# Shaping a nanobody interface against a bacterial thioredoxin

The target is a thioredoxin from Erwiniaceae, and the sequence used may be one domain of the protein.

Target sequence: MADFKTLFGYSVDYAEFVSQGSAEEIAALRRDQDKTQQADFLSPELEAQIAALKGRFTLLVAAEMWCPDCQRNLPAIRALTQRYPDAQLGILNRAQADAPFKDAFGVERVKIPFVAVLDEEFAPLGSFIERPQSVVTGGDEALQSYKRGERLAETVGEIVGIMRQNA

The site combines a strand with neighbouring loops and helices, and the binder modelled against it is a nanobody.

Starting nanobody: DVQLVESGGGLVQAGGSLRLSCAASGFPINSSMTYWGRQAPGKGREWVSGITRGLGNTYYADSVKGRFTISRDNAKNTLYLQMNNLKPEDTALYYCARLTPGDGSRLYWGQGTQVTVSS

This is the structural model for those sequences.
Amino acid sequence: MADFKTLFGYSVDYAEFVSQGSAEEIAALRRDQDKTQQADFLSPELEAQIAALKGRFTLLVAAEMWCPDCQRNLPAIRALTQRYPDAQLGILNRAQADAPFKDAFGVERVKIPFVAVLDEEFAPLGSFIERPQSVVTGGDEALQSYKRGERLAETVGEIVGIMRQNA
Amino acid sequence: DVQLVESGGGLVQAGGSLRLSCAASGFPINSSMTYWGRQAPGKGREWVSGITRGLGNTYYADSVKGRFTISRDNAKNTLYLQMNNLKPEDTALYYCARLTPGDGSRLYWGQGTQVTVSS
């Protein structure tokens, strides 16, 4: 397993990741971050699912501040780890993740953000890649609502789904 | 429909050997990351060994390195775990797992096969 524990040791936290962006990139990320901080960001059902989680996880994320999908989804991922601190967050740049993520997840490209959901021993349990499934399979309205930051709770729900299946 | 069926478990004395098999159906065994995990009574699941898709890089937990060998037979669509120099702490339900490749990877596992190592 591409030694994900060692890769996590090279990772940076959310604050350091954000600080690597330009002023414009930081501002874009913060607009979506504000949405994740609203009291009704997650449904009561999803809040209950997070509260019922058990076990320790690592969310090892390949991301870049220049990437609009990362600007949208990284705040949502942080909001999850704030609610469930036994899910620790580490962020790698794409170059660091390229070979090990391709090897473990069987992808030809590391599309970002790439969230590797790992267990307590850093074994891969699943992934969330780039955009919520409703956007990947949806039409233009799904894409436009996503770009407005209106589907970020779905990112949380997909990651929580992986964690629940493996808790 | 995807299935993973483990076999080869049993009761063995410390220092002994077992070979576990995981028969896969519904996907080629070499098309995705596969691994063995185990769960001892009253404990969480523990990763044991993995093999990546294609030509297959192999990986081992520190607790089993040098004693266990993961392999596969693509013609039989089967994953194996050769376990040597077994210790009582290896006692667990052993299961194989598939990490689906591509976008939205998910882990699927079988029902498991019991390994019991007596002192």
């Amino acid at each position: 397993m591409a030694d994900f524990k060692t890769l996590f040791g090279y990772s940076v936290d959310y604050a350091e990741f954000v600080s690597q962006g330009s002023a414009e990139e930081i501002a874009a990320l913060r607009r979506d971050q504000d949405k994740t901080q609203q009291a009704d960001f997650l449904s009561p059902e999803l809040e209950a699912q997070i509260a019922a989680l058990k076990g320790r996880f690592t969310l090892l994320v390949a991301a870049e501040m220049w990437c609009p999908d990362c600007q949208r989804n990284l705040p949502a991922i942080r909001a999850l780890t704030q609610r469930y601190p036994d899910a620790q967050l580490g962020i790698l740049n794409r170059a660091q993740a390229d070979a090990p993520f391709k090897d473990a997840f069987g992808v030809e490209r590391v599309k970002i953000p790439f969230v590797a959901v790992l267990d307590e021993e850093f074994a891969p349990l699943g992934s969330f890649i780039e955009r919520p499934q409703s956007v990947v399979t949806g039409g233009d309205e799904a894409l436009q609502s996503y770009k407005r930051g209106e589907r970020l709770a779905e990112t949380v729900g997909e990651i929580v789904g992986i964690m629940r299946q493996n808790a | 429909d995807v299935q993973l069926v483990e076999s080869g478990g049993g009761l063995v004395q410390a220092g002994g050997s077992l070979r576990l098999s995981c028969a896969a159906s519904g996907f080629p065994i070499n098309s995705s990351m596969t691994y063995w995990g185990r769960q001892a009574p009253g404990k969480g699941r523990e990763w044991v060994s993995g093999i990546t898709r294609g030509l297959g890089n192999t990986y081992y937990a520190d607790s089993v390195k040098g004693r266990f060998t993961i392999s596969r037979d693509n013609a039989k669509n089967t994953l194996y775990l050769q376990m040597n120099n077994l210790k009582p702490e290896d006692t667990a339900l052993y299961y194989c797992a598939r990490l689906t490749p591509g976008d939205g990877s998910r882990l699927y596992w079988g029902q498991g096969t019991q390994v019991t190592v007596s002192s």

Both chains are numbered sequentially, without an antibody numbering scheme. At the outset, the nanobody's CDR3 loop pairs with the target strand from L125 to S127, while CDR1, CDR2 and the framework meet target M1. All structures and binding changes described here come from computational prediction, with no laboratory measurement. Each design makes one or more swaps in the best design so far.

## 1. L to Y at position 107

Binder L107, in CDR3, rests against target L125 and shares a backbone hydrogen bond with it. With tyrosine here, predicted binding is much weaker, and leucine stays. The model finds no reliable placement for the variant, possibly because the larger ring cannot fit beside the paired backbones.

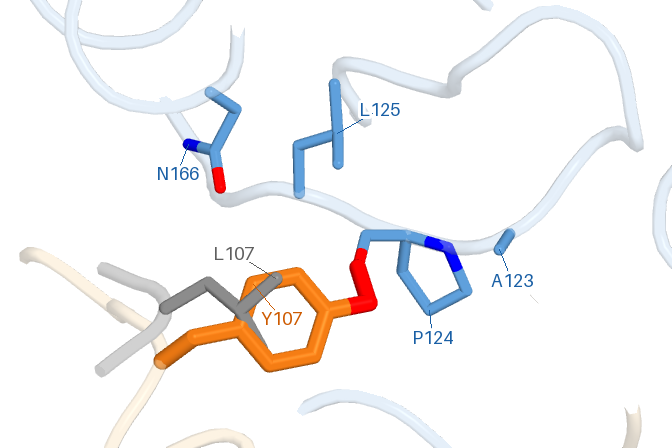
The L to Y swap at binder position 107, with the old side chain gray, the new one orange, and target A123, P124, L125 and N166 blue. These views use one predicted model apiece and draw its polar contacts as dashes; a bond that most other predictions lack is treated as absent in the text.

## 2. S to V at position 105

Binder S105 lies against target F105 and G126 and hydrogen bonds to target S127 through both backbone and side chain. Computed binding goes down sharply, and the swap is dropped. No dependable complex emerges. Valine lacks the hydroxyl and branches close to the backbone, which may crowd the strand.

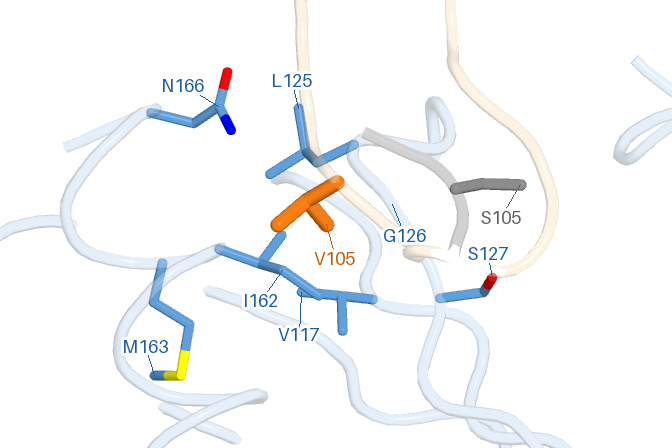
The S to V swap at binder position 105, overlaid on the earlier pose, near target L125, G126, S127 and I162.

## 3. D to E at position 103

Binder D103, in CDR3, forms a salt bridge with target K111. The glutamate design outperforms the start in silico and becomes the best design so far. E103 keeps the bridge and also touches target I129, so the extra methylene probably adds reach while preserving the charge pairing.

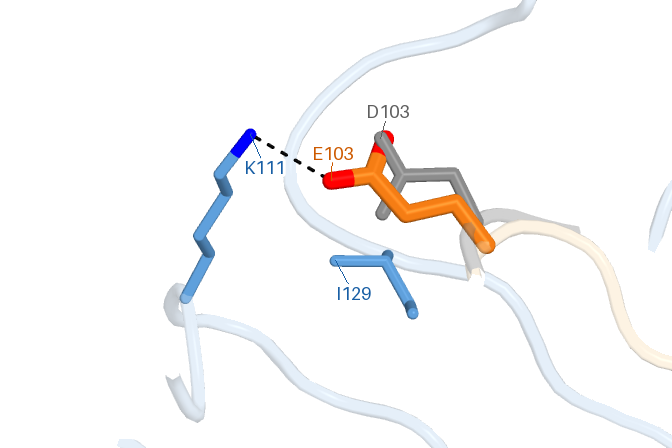
The D to E swap at binder position 103, beside target K111 and I129.

## 4. R to Y at position 53 and G to S at position 102

Binder R53, in CDR2, touches target G106, while binder G102 makes backbone hydrogen bonds with target F105 and G106. The pair is predicted to impair binding severely and is discarded. The binding geometry becomes uncertain. Serine might restrict a turn that glycine permits, or tyrosine might fit poorly, but their effects cannot be separated.

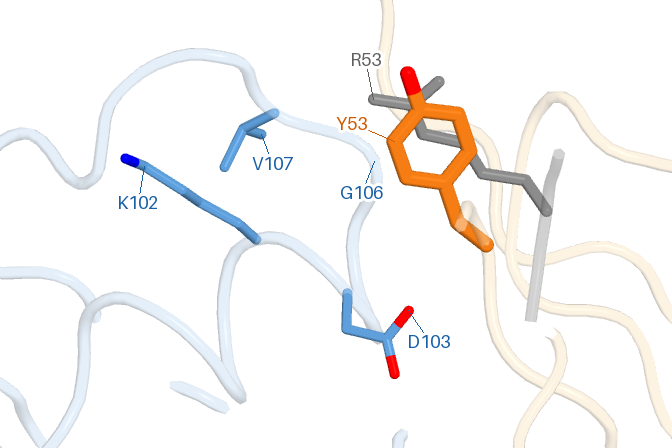
The R to Y swap at binder position 53, with target K102, D103, G106 and V107.

## 5. N to R at position 57

Binder N57, in CDR2, only grazes target D103. With arginine, computed binding goes up, and the swap is carried forward. R57 forms salt bridges with target D3 and D103, suggesting that a long, positive side chain suits this acidic patch better than a short, neutral one.

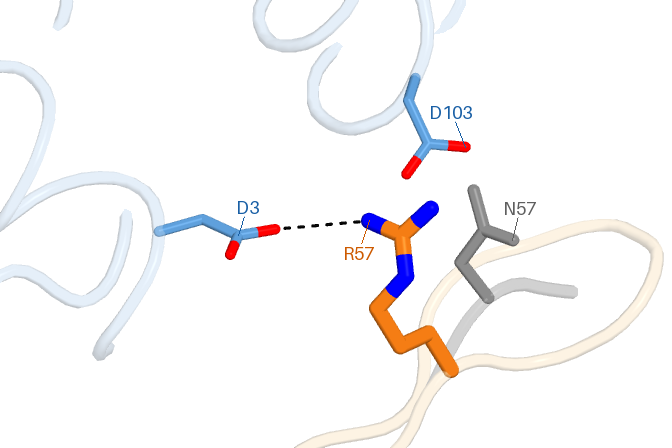
The N to R swap at binder position 57, with target D3 and D103.

## 6. E to R at position 103

Binder E103 pairs with target K111 and leans on target I129. After the charge reversal, the design is far less likely to bind, by the model, so glutamate remains.

R103 does find partners: a salt bridge with target E130, a hydrogen bond to the backbone of target I129, and packing against I129 and V136. However, it puts positive charge near target K111, and binder G102 and R106 lose hydrogen bonds to target G106 and S127, respectively. Repulsion and a disturbed loop probably outweigh the gains.

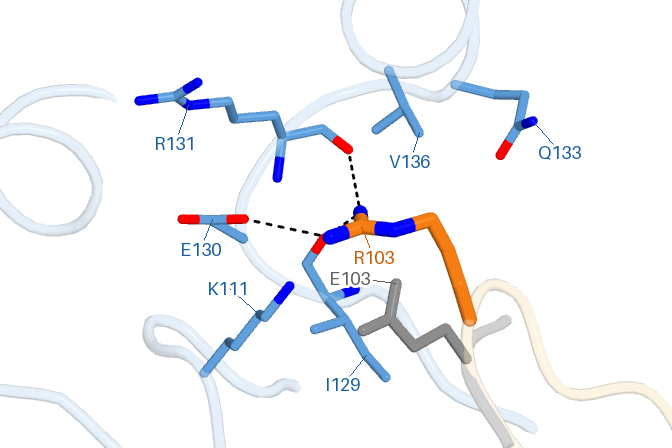
The E to R swap at binder position 103, among target K111, I129, E130 and V136.

## 7. T to F at position 52 and G to S at position 54

In CDR2, binder T52 brushes target D103, and binder G54 has no consistent partner. The design underperforms in silico, and neither swap is kept. F52 sits against target D103 and A104, and S54 hydrogen bonds to the same aspartate. These added contacts do not explain the decline, although covering a carboxylate with a nonpolar ring may be costly.

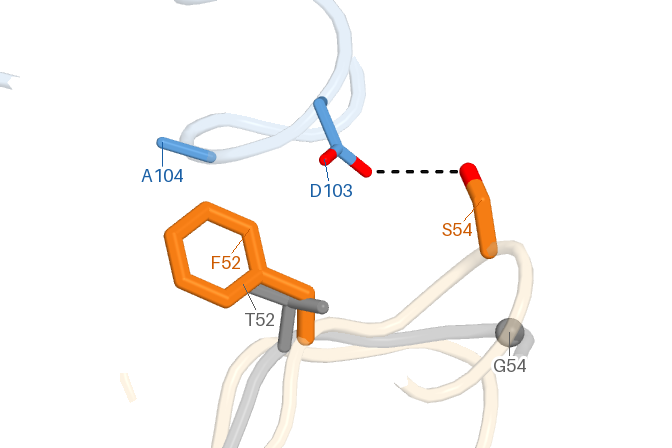
The T to F and G to S swaps at binder positions 52 and 54, near target D103 and A104.

## 8. Y to Q at position 35 and R to G at position 53

Binder Y35, in CDR1, hydrogen bonds to the backbone of target P124. Binder R53 now bonds to the backbones of target K102 and D103 and touches G106. Predicted binding is stronger, and both swaps join E103 and R57 in the best design so far.

Q35 preserves the bond to P124, whereas G53 hardly reaches the target. Binder T52 gains a hydrogen bond to target D103, and binder L55 settles against that residue. Meanwhile, binder M33, L99 and G102 lose contacts with target A104, L125 and F105, respectively. Smaller side chains may let the nanobody reseat, but this design alone cannot credit either swap.

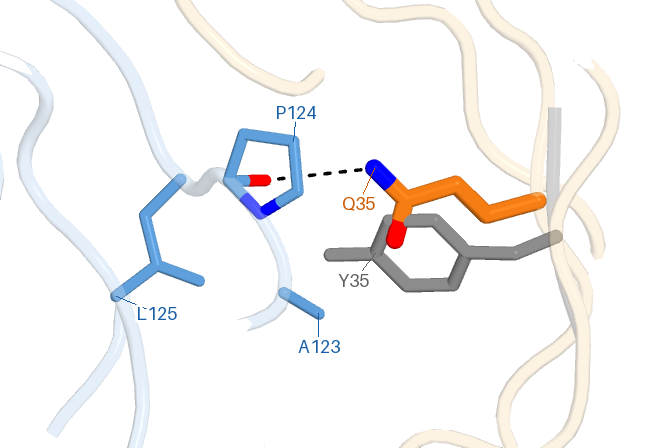
The Y to Q swap at binder position 35, beside target A123, P124 and L125.

## 9. L to I at position 99 and R to M at position 106

Binder L99 nestles against target F105 and P124. Binder R106 hydrogen bonds to the backbone of target S127 and lies against target I162. Computed binding goes down steeply, and both swaps are rejected. The model cannot place this variant with confidence. Isoleucine changes the packing shape and methionine lacks arginine's hydrogen bond donors, so either could be responsible.

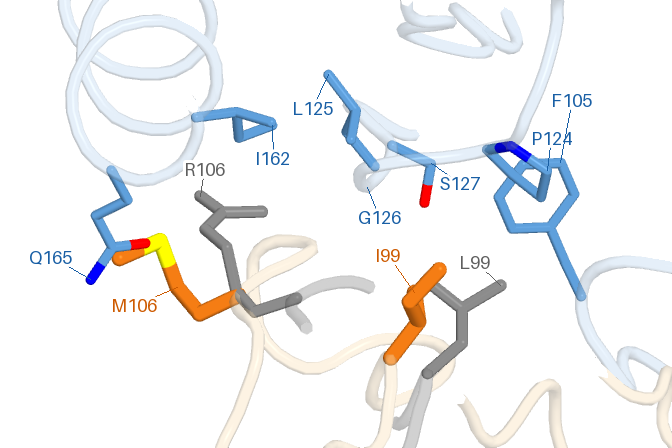
The L to I and R to M swaps at binder positions 99 and 106, with target F105, P124, S127 and I162.

## 10. G to R at position 53

Binder G53 makes only glancing contact with target D103. Restoring arginine leaves predicted binding about the same, so glycine is retained.

R53 again engages target K102 and G106, binder G102 regains its backbone bonds, and binder E103 touches target I129, while binder L55 leaves target D103. The extra contacts bring no net benefit. Because either residue serves at position 53, the gain in design 8 probably comes from Q35.

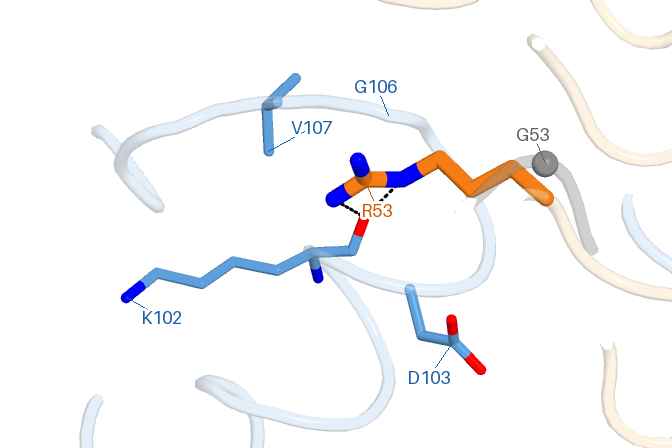
The G to R swap at binder position 53, near target K102, D103, G106 and V107.

## 11. G to S at position 54

Binder G54 has no lasting contact with the target. With serine, computed binding is essentially unchanged, and the swap is not adopted. S54 merely skims target D103. This points to F52 as the likelier liability in design 7, although positions 35 and 53 have changed since then.

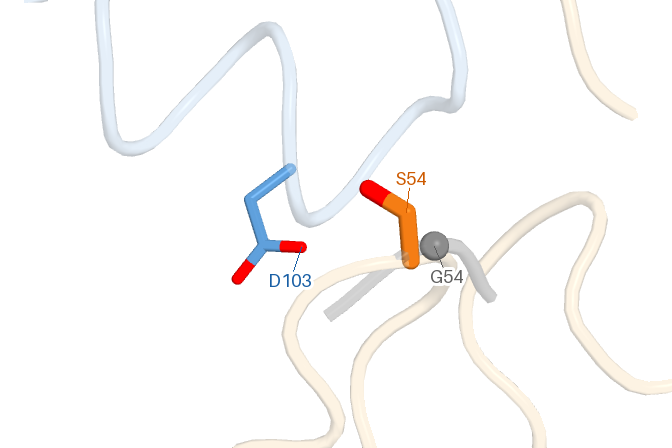
The G to S swap at binder position 54, beside target D103.

## 12. Q to W at position 35 and G to W at position 102

Binder Q35 bonds to the backbone of target P124, and binder G102 now only brushes target I129. The design underperforms badly in silico and is set aside. It has no trustworthy bound arrangement. Either bulky ring could obstruct the interface, and neither is tested alone.

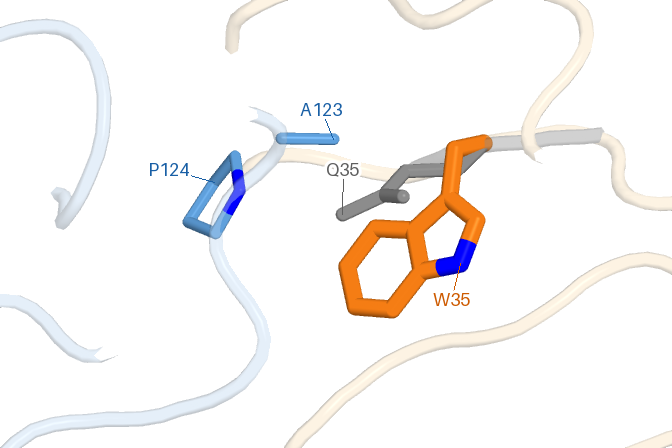
The Q to W swap at binder position 35, overlaid on the earlier pose, with target A123 and P124.

## 13. S to T at position 105

Binder S105 still lies against target F105 and G126, its backbone bonded to target S127. Threonine makes predicted binding far weaker, and serine stays. The model settles on no convincing complex. Since threonine keeps a hydroxyl yet fares like valine, branching or bulk is the more plausible problem.

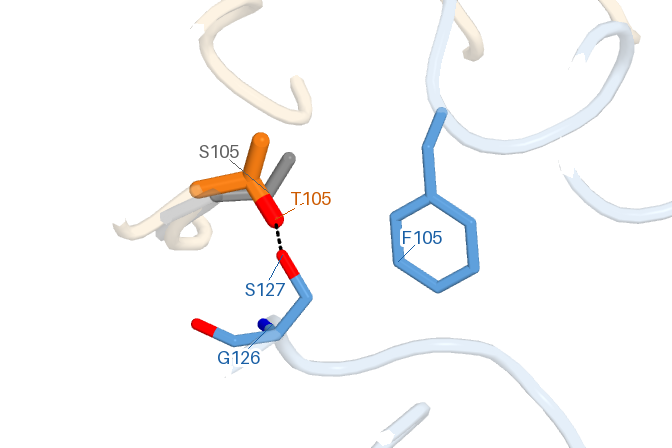
The S to T swap at binder position 105, with target F105, G126 and S127.

## 14. S to D at position 105

This swap puts a negative charge where binder S105 meets target F105, G126 and S127. By the model, the design is much less likely to bind, and it is not kept. Its placement is unresolved. Burying a charge may be unfavorable, but all three replacements are larger than serine, making limited space the simplest shared explanation.

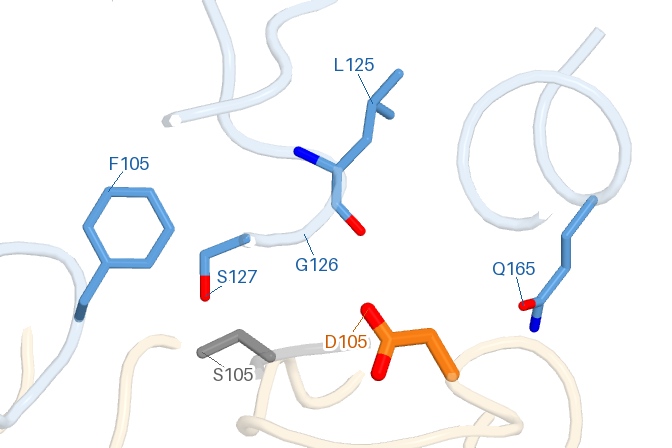
The S to D swap at binder position 105, overlaid on the earlier pose, near target F105, L125, G126, S127 and Q165.

## 15. L to H at position 55

Binder L55, in CDR2, rests on target D103. The histidine design performs about equally in silico, so leucine remains. H55 has no stable target contact, while binder G102 recovers a backbone bond to target F105. The leucine contact may be dispensable, or the two changes may offset each other.

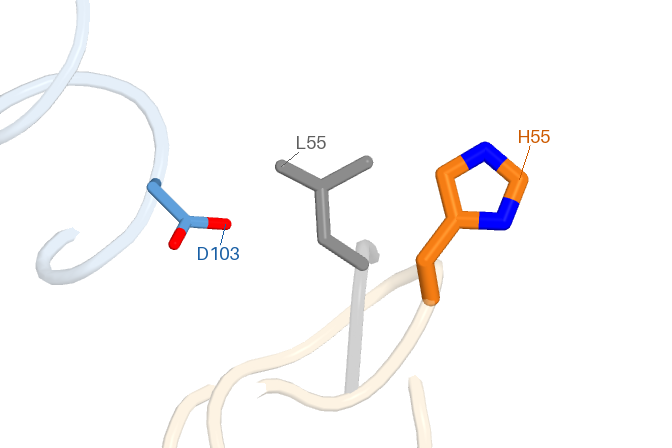
The L to H swap at binder position 55, near target D103.

## What the target wants from a binder

The best design overall is design 8, which differs from the start by Q35, G53, R57 and E103. Its predicted binding is far stronger than that of the starting nanobody, and its modelled interface is moderately confident.

Final nanobody: DVQLVESGGGLVQAGGSLRLSCAASGFPINSSMTQWGRQAPGKGREWVSGITGGLGRTYYADSVKGRFTISRDNAKNTLYLQMNNLKPEDTALYYCARLTPGEGSRLYWGQGTQVTVSS

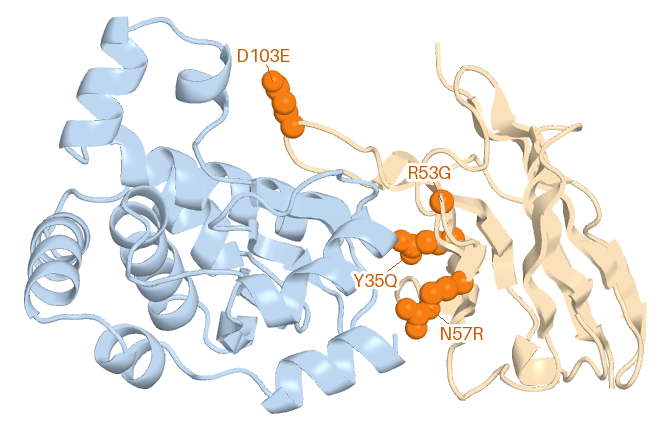
The final complex, with the target pale blue, the binder pale orange, and side chains that differ from the start as orange spheres.

The predictions favor a CDR3 that fits closely along target L125 to S127. That means a small serine at binder position 105 and leucine rather than tyrosine at 107. Binder L99 covers target F105 and P124, and binder R106 engages target S127 and I162, although these two are only tested together.

Around this core, the model favors complementary charges: glutamate at binder position 103 near target K111, and arginine at 57 near target D3. Of these salt bridges, only the latter features in the final modelled interface. Glutamine appears preferable to tyrosine at binder position 35, where it bonds to the backbone of target P124. Binder positions 53, 54 and 55 tolerate the single swaps tried.

The predictions argue against enlarging binder positions 105 or 107 and against positive charge at 103. Less certainly, because the evidence comes from paired swaps, they also discourage phenylalanine at 52 and replacing the glycine at 102.